Mutating a nanobody against a GIY-YIG nuclease family protein

The target was a GIY-YIG nuclease family protein from Methanomicrobiaceae.

Target sequence: MRGAGDYLSQKRDTVNYTLRDRNKIVYMGITNDLDRRIAEHERDGKRFTNYSSSTKRTQDSALKHETEDLARYKRNQGRFPKYNDKL

Starting nanobody sequence, numbered sequentially along the chain: QVQLVESGGGLVQAGDSLRLSCAASGRTSNIYAMAWFRQAPGKEREFVAAIRMNIDLTYYADSVRGRFTISKDNAKNTVNLRMNSLKSEDTAIYYCAADLKPDTWRLDRESNYDYWGQGTQVTVSS

Structure prediction before any mutation:
């Protein structure tokens, strides 16, 4: 009999993703539904030509990678990506 | 599961400074962003400032940019709002809010915040 044991906090359903306008990174984030999230970015009027994503991870792991990626980007470029920096 | 307690409100004169604090307790490890909103009498609650808890990203409403500074102390799970050059139109109840959803893209929308404090009154007299 299958129990009601839920491993939602250990679920590997989250990706890190990057939006680019040509070769310039314009946003880095995480999501558990990339298609929905990309549509939201488009609906918000963000301009990007392509995107890429990581393999699926736990939410906690994806958040740590996002933090590291954004910190590295700021260190290398002097600022966060254009759309991370604005509402 | 998360409790937020604001402090630091009060009565000040125009041109003065105030510092608000918001202490988070409970399951704070999952907080993605914290924000300040304010509500003046007869007006809708409006966004003031927000900060990401795991990265140094801050956001400000245009009406406060350059005068207010949001900052965090991750060791204490506390977010602060330093308010300089206060004006009478800054008079409001200031609310602290927490968002636990890691893919929120509009940090200025109050509907995206899961937990709220009770508010602290800031009154700026001329």
């Amino acid at each position: 009999m299958r129990g009601a044991g839920d491993y939602l906090s250990q679920k590997r359903d989250t990706v890190n993703y990057t939006l680019r306008d040509r070769n310039k990174i314009v946003y880095m984030g995480i999501t558990n539904d990339l298609d929905r999230r990309i549509a939201e970015h488009e609906r918000d009027g963000k301009r990007f030509t392509n995107y890429s994503s990581s393999t699926k991870r736990t939410q906690d792991s994806a958040l740590k990678h996002e933090t590291e990626d954004l910190a590295r980007y700021k260190r290398n470029q002097g600022r966060f990506p254009k759309y991370n920096d604005k509402l | 599961q998360v409790q937020l307690v604001e402090s630091g409100g009060g009565l000040v004169q125009a041109g003065d400074s105030l510092r608000l604090s918001c202490a988070a307790s409970g399951r704070t490890s999952n907080i993605y962003a914290m924000a300040w909103f304010r509500q003046a009498p007869g007006k809708e609650r409006e966004f003031v400032a927000a900060i990401r808890m795991n990265i140094d990203l801050t956001y400000y409403a245009d009406s406060v940019r350059g005068r207010f500074t949001i900052s965090k102390d991750n060791a204490k799970n506390t977010v602060n709002l330093r308010m300089n050059s206060l004006k009478s139109e800054d008079t409001a109840i200031y609310y602290c809010a927490a968002d636990l959803k890691p893919d929120t893209w509009r940090l200025d929308r109050e509907s995206n915040y899961d937990y709220w404090g009770q508010g602290t009154q800031v009154t700026v007299s001329s």

All structures and binding outcomes here were computed, and none was measured.

The first variant carried Arg52Lys and Asp108Val, and the predicted consequence was much weaker binding than the starting nanobody, which remained the working design. In CDR2, Arg52 had formed a salt bridge with target Glu66, which the shorter lysine scarcely reached. In CDR3, Val108 still lay against target Leu87. The lost bridge was a plausible cause, though neither mutation was tested alone.

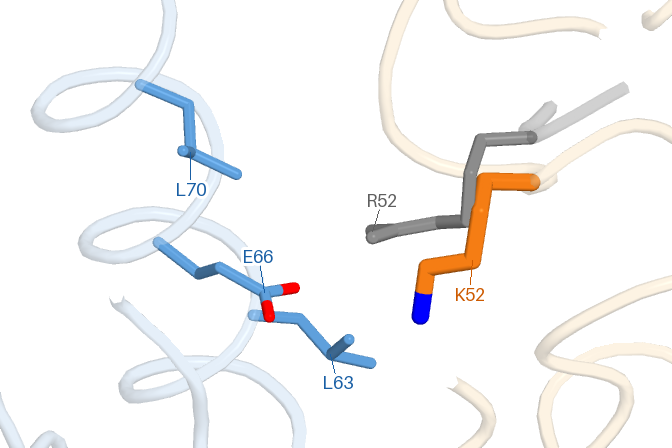
Arg52Lys, with the old side chain in gray, the new one in orange, and target Leu63, Glu66 and Leu70 in blue. Dashes in these pictures mark polar contacts in a single prediction; the text follows the consensus of the predictions, so the two can differ.

Introducing Arg52Tyr and Pro102Tyr kept predicted affinity about the same, and neither was adopted. The bridge to target Glu66 disappeared, but binder Tyr32 gained a hydrogen bond to that glutamate. In CDR3, Tyr102 kept proline's contacts with target Ile30 and Gln59 and added Leu63, while binder Asp103 gained a salt bridge with target Arg37. These gains may have offset the loss.

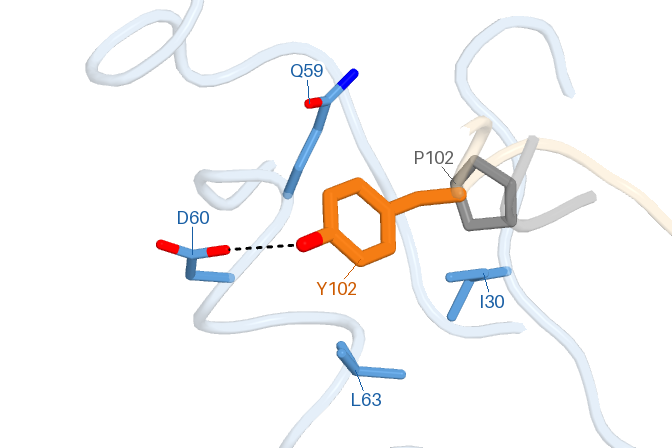
Pro102Tyr beside target Ile30, Gln59, Asp60 and Leu63.

Arg52Tyr, Tyr59Gln and Asp108Gly together greatly weakened modelled binding. Tyr59, in CDR2, had hydrogen-bonded to the backbone of target Asn84 and rested against Lys86 and Leu87. Glutamine lacked the ring for such packing, but the variant could not be placed reliably, so its contacts were unknown.

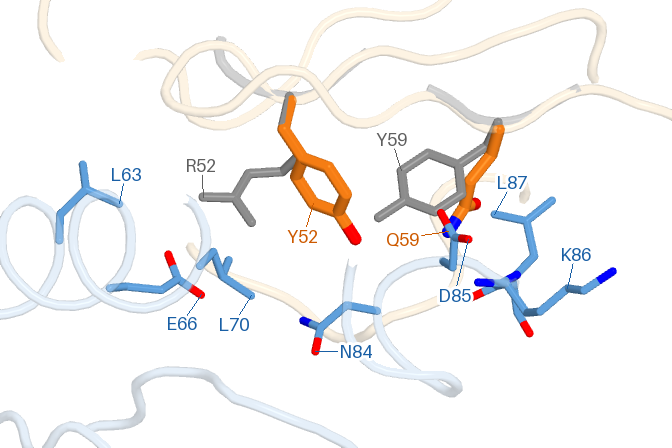
Tyr59Gln and Arg52Tyr, overlaid on the working design's pose, near target Glu66, Asn84 and Leu87.

The variant with Ile55Thr, Tyr59Glu and Pro102Thr was expected to bind far more weakly than the working design. Ile55, in CDR2, had covered a hydrophobic patch of target Leu70, Ala71 and Phe80. No dependable pose emerged, but making three packing residues more polar probably suited their partners poorly.

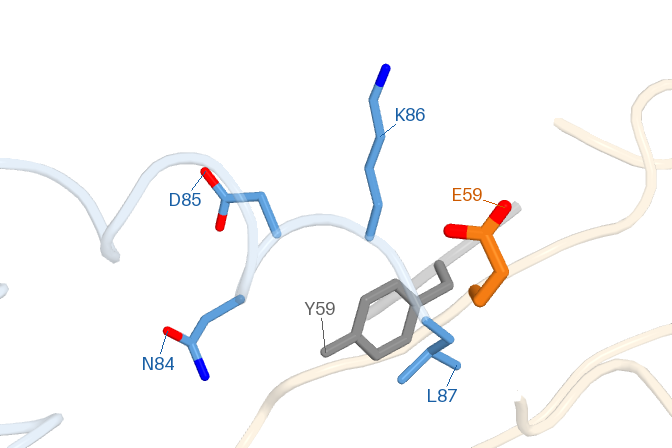
Tyr59Glu beside target Asn84, Asp85, Lys86 and Leu87.

Per the model, Arg52Phe, Tyr59His and Asp108Leu lowered affinity sharply. Phe52 made no lasting contact, and His59 stayed against the target's C-terminal residues but lost the hydrogen bond to Asn84. Leu108 still met target Leu87. The binder also shifted, and its Trp105 lost packing against target Arg37 and Asp44.

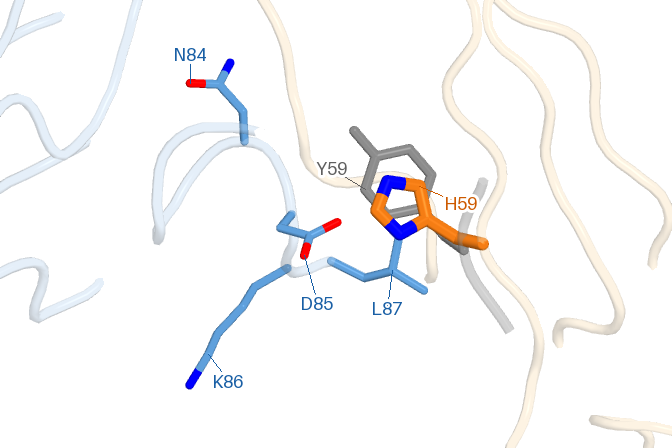
Tyr59His beside target Asn84, Asp85, Lys86 and Leu87.

When the binder took on Arg52His, Ile55Val and Leu57Val, its predicted engagement was severely impaired. Leu57 had nestled against target Phe80 and Asn84. Shortening three CDR2 side chains at once may have left too little contact, although there was no trustworthy pose to confirm this.

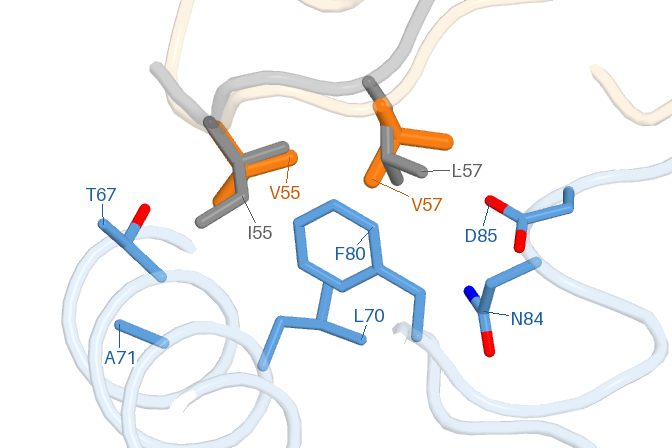
Ile55Val and Leu57Val near target Leu70, Ala71, Phe80 and Asn84.

For Arg52Tyr, Asp56Met and Asp108Ile, the computed consequence was a large loss of binding. Asp56, in CDR2, had only grazed target Phe80, and the new contacts could not be established. Arg52Tyr had been tolerated alongside Pro102Tyr, so either it needed that partner or the other mutations here were costly.

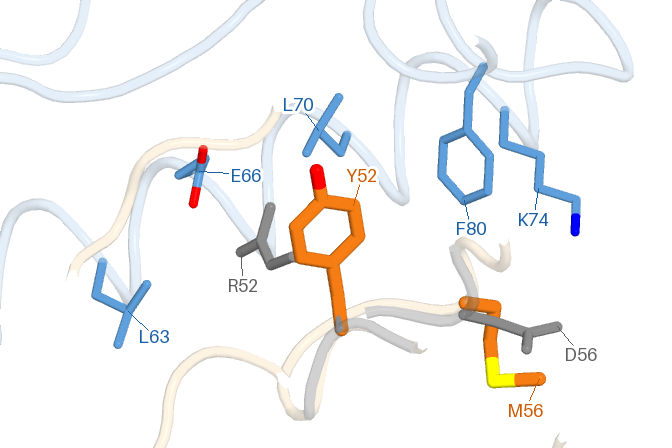
Arg52Tyr and Asp56Met, overlaid on the working design's pose, near target Glu66, Lys74 and Phe80.

Introducing Tyr32Ser, Tyr59Val and Asp108Glu greatly lowered predicted affinity. Tyr32, in CDR1, had leaned on target Leu63. The variant found no convincing placement, perhaps because two broad aromatic surfaces had given way to small side chains.

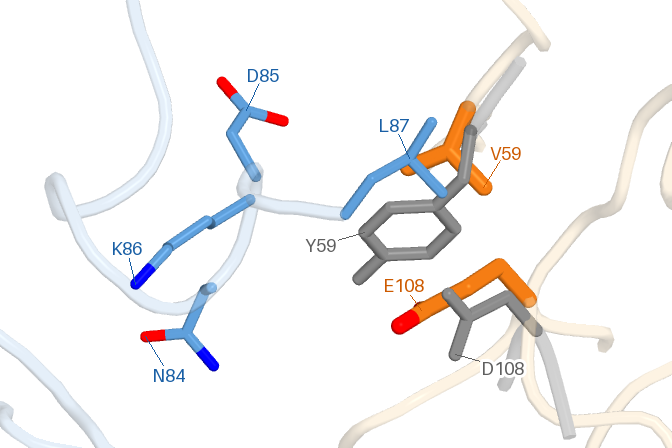
Tyr59Val and Asp108Glu near target Asn84, Lys86 and Leu87.

Asp108Asn and Ser111Glu, both in CDR3, had essentially no effect on modelled binding and were not kept. Asn108 lay against target Leu87 as aspartate had, suggesting that the charge was dispensable, and position 111 made no steady contact in either form. Elsewhere, gains such as a salt bridge from binder Arg27 to target Asp6 came with lost packing on target Leu87 and Ala71.

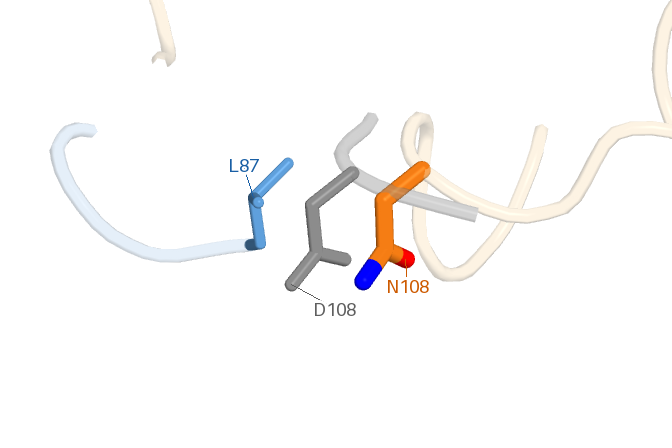
Asp108Asn beside target Leu87.

The Ile55Leu, Leu57Pro and Tyr59Gly variant was expected to bind more weakly than the working design. Leu55 retained only target Leu70, Pro57 had no stable partner, and Gly59 merely brushed target Leu87. The binder shifted and gained backbone hydrogen bonds to target Gln59, which apparently did not repay the lost CDR2 packing.

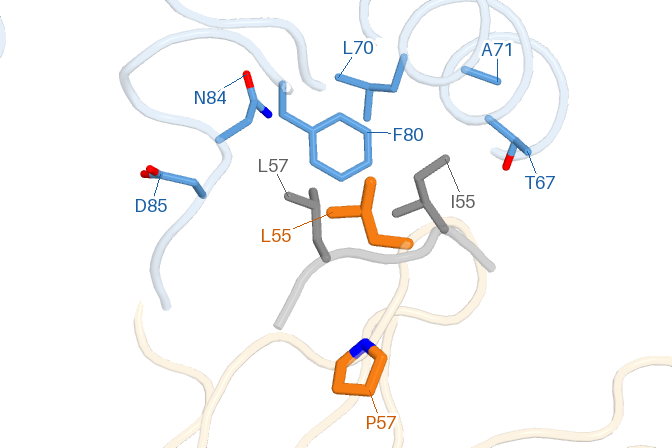
Ile55Leu and Leu57Pro near target Leu70, Ala71, Phe80 and Asn84.

According to the model, Arg52Asn, Asp103Tyr and Asp108Ser reduced affinity by a wide margin. Asp103, in CDR3, had made a hydrogen bond to target Thr31, a salt bridge with Arg36 and a backbone hydrogen bond to Arg37. A bulky, neutral tyrosine could not supply that charge pairing, but the uncertain pose and accompanying mutations left its share of the loss unclear.

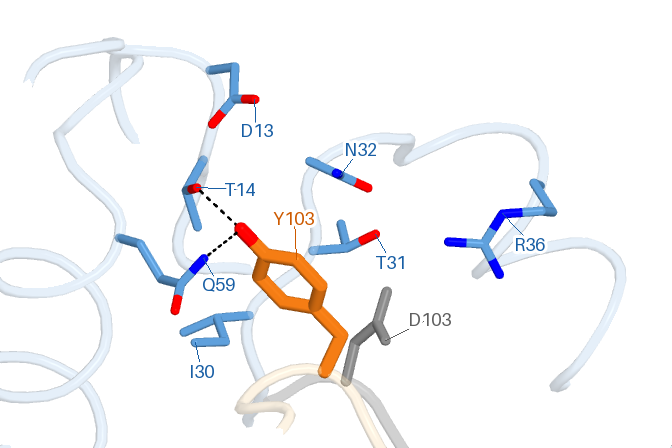
Asp103Tyr near target Ile30, Thr31, Asn32 and Arg36.

With Asp56Glu and Leu57Asn, the binder's engagement was predicted to be heavily impaired. Glu56 made no steady contact. Asn57 traded leucine's packing for a hydrogen bond to the backbone of target Asn84, while binder Tyr59 lost its own bond there and binder Ile55 left target Ala71 and Phe80. The new polar bond seemed a poor substitute for hydrophobic cover.

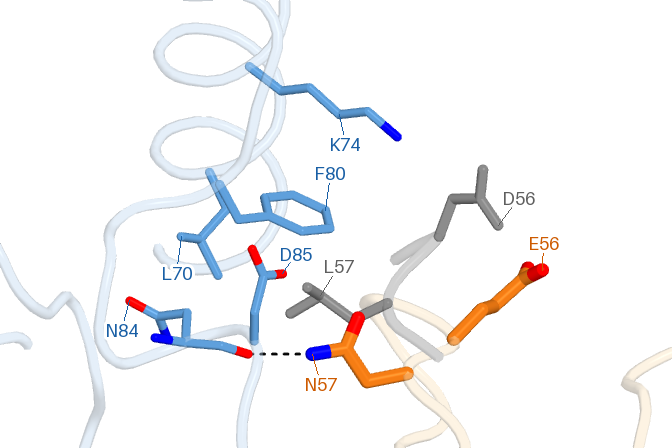
Leu57Asn and Asp56Glu near target Lys74, Phe80 and Asn84.

The predicted consequence of Leu57Phe and Asp108Thr was weakened binding. Phe57 kept target Phe80 but exchanged Asn84 for Leu87, which Thr108 also touched. Binder Trp105 gained contacts, yet Tyr59 again lost its hydrogen bond, and framework Phe47 parted from target Leu87. The larger ring may have crowded its neighbors.

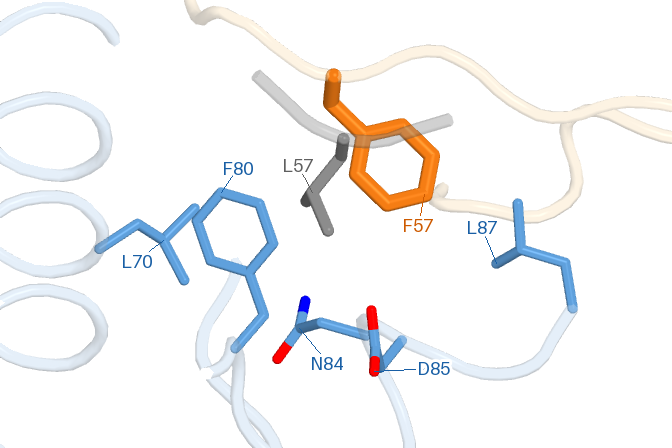
Leu57Phe near target Phe80, Asn84 and Leu87.

Introducing Ile55Val and Thr104Pro raised predicted affinity, and this variant became the working design. Val55 sat against target Thr67 and Leu70 rather than Leu70, Ala71 and Phe80. In CDR3, Thr104 had hardly touched target Arg37, whereas the backbone of Pro104 accepted a hydrogen bond from it. Binder Asp103 added a salt bridge to that arginine, and Trp105 exchanged its packing there for a hydrogen bond to target Asp44. Proline may have stiffened the loop in a useful shape, though the two mutations were not separated.

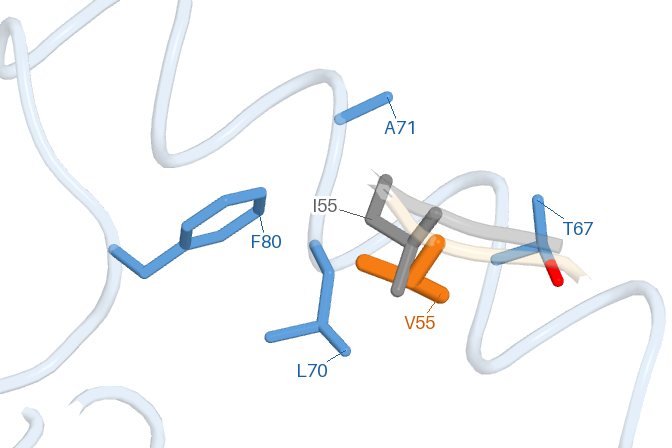
Ile55Val beside target Thr67, Leu70, Ala71 and Phe80.

Tyr59Asp, Pro102Ser and Leu107Trp greatly weakened computed binding relative to the new working design. Asp59 kept only target Leu87, losing Asn84 and Lys86. Ser102 hydrogen-bonded to target Gln59, and Trp107 in CDR3 settled onto target Leu87, but binder Phe47 and Asp108 lost that contact. Removing Tyr59 again seemed a likely cost.

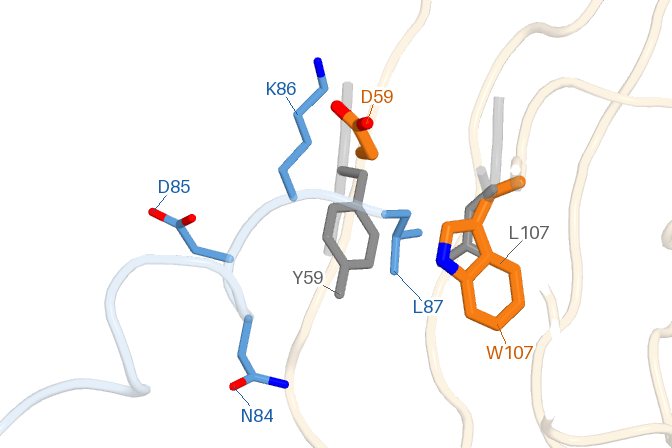
Tyr59Asp and Leu107Trp near target Asn84, Lys86 and Leu87.

The Asn54Gly and Asp108Asn variant was expected to show weaker binding than the working design. In CDR2, Asn54 had lightly touched target Leu63 and Thr67, and glycine brushed only Thr67. Asn108 stayed on target Leu87, while binder Phe47 left it. Because Asp108Asn had been tolerated earlier, added flexibility from glycine was a possible cause, but the contacts explained little.

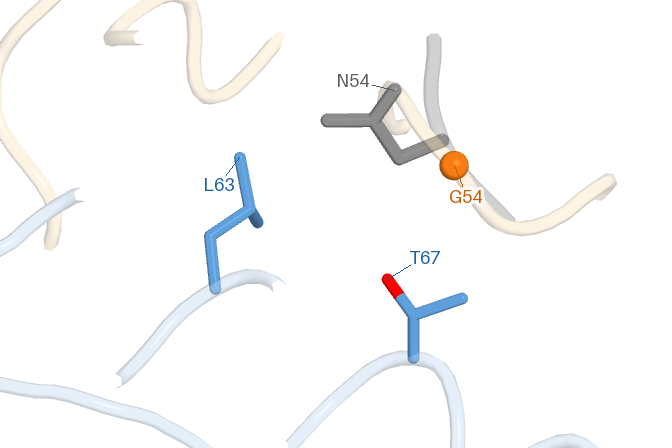
Asn54Gly beside target Leu63 and Thr67.

Per the model, Asn30His, Lys101Phe and Pro102Ile boosted affinity, and all three entered the working design. In CDR1, His30 packed against and hydrogen-bonded to target Asp60, which asparagine had only skimmed. In CDR3, Phe101 grazed target Gln59 where lysine had lacked a steady contact, and Ile102 kept Gln59 but released Ile30. The pose shifted, and binder Asp103 gained packing on target Asn32 and a hydrogen bond to its backbone, while binder Trp105 lost contact with target Arg43 and its hydrogen bond to Asp44. The new bonds may have outweighed these losses, but no single mutation could be credited.

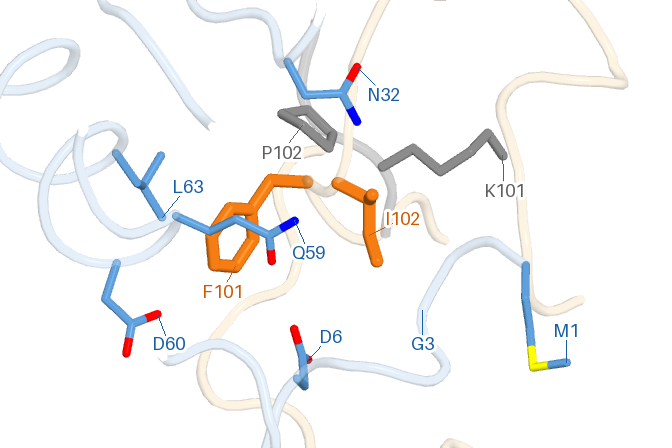
Pro102Ile and Lys101Phe near target Asn32, Gln59, Asp60 and Leu63.

This variant was the best overall. It carried Asn30His, Ile55Val, Lys101Phe, Pro102Ile and Thr104Pro, had a confidently modelled interface, and was predicted to bind far better than the starting nanobody.

Final sequence: QVQLVESGGGLVQAGDSLRLSCAASGRTSHIYAMAWFRQAPGKEREFVAAIRMNVDLTYYADSVRGRFTISKDNAKNTVNLRMNSLKSEDTAIYYCAADLFIDPWRLDRESNYDYWGQGTQVTVSS

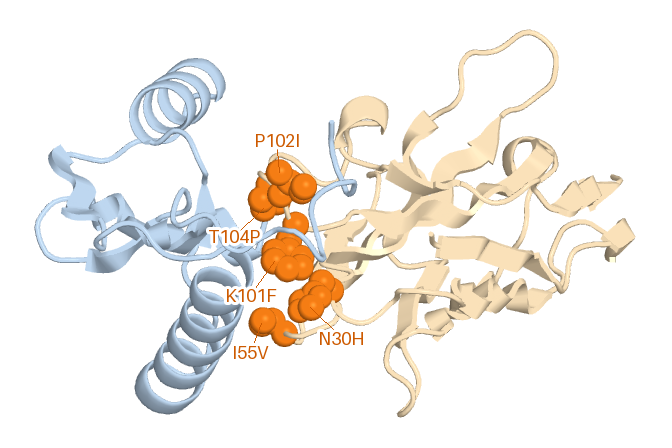
The final complex, with the target in pale blue, the binder in pale orange and the side chains that differ from the start as orange spheres.

In CDR2, the predictions favored compact hydrophobic side chains, Val55 and Leu57, over the target surface around Leu70 and Phe80. Beside them, Tyr59 supplied both a hydrogen bond to the backbone of target Asn84 and a ring against Lys86 and Leu87. Along the target's helix, they favored polar partners for the acidic residues: binder His30 for Asp60, and binder Arg52 and Tyr32 for Glu66.

In CDR3, the favored arrangement placed acidic Asp103 against target Thr31, Asn32, Arg36 and Arg37, followed by Pro104, aromatic Trp105 along the target helix from Arg37 to Asp44, and basic Arg106 paired with Asp44. Binder Asp99 and Asp114 also formed salt bridges with target Arg2. Positions 99, 105, 106 and 114 were never mutated, so their importance was inferred from contacts alone.

The changes to avoid were replacing Tyr59 or Leu57, putting a bulky neutral residue at 103, and removing Arg52 without compensating contacts. Each was seen only in combination with other mutations. Both predicted improvements left those four residues intact and added hydrogen bonds around them.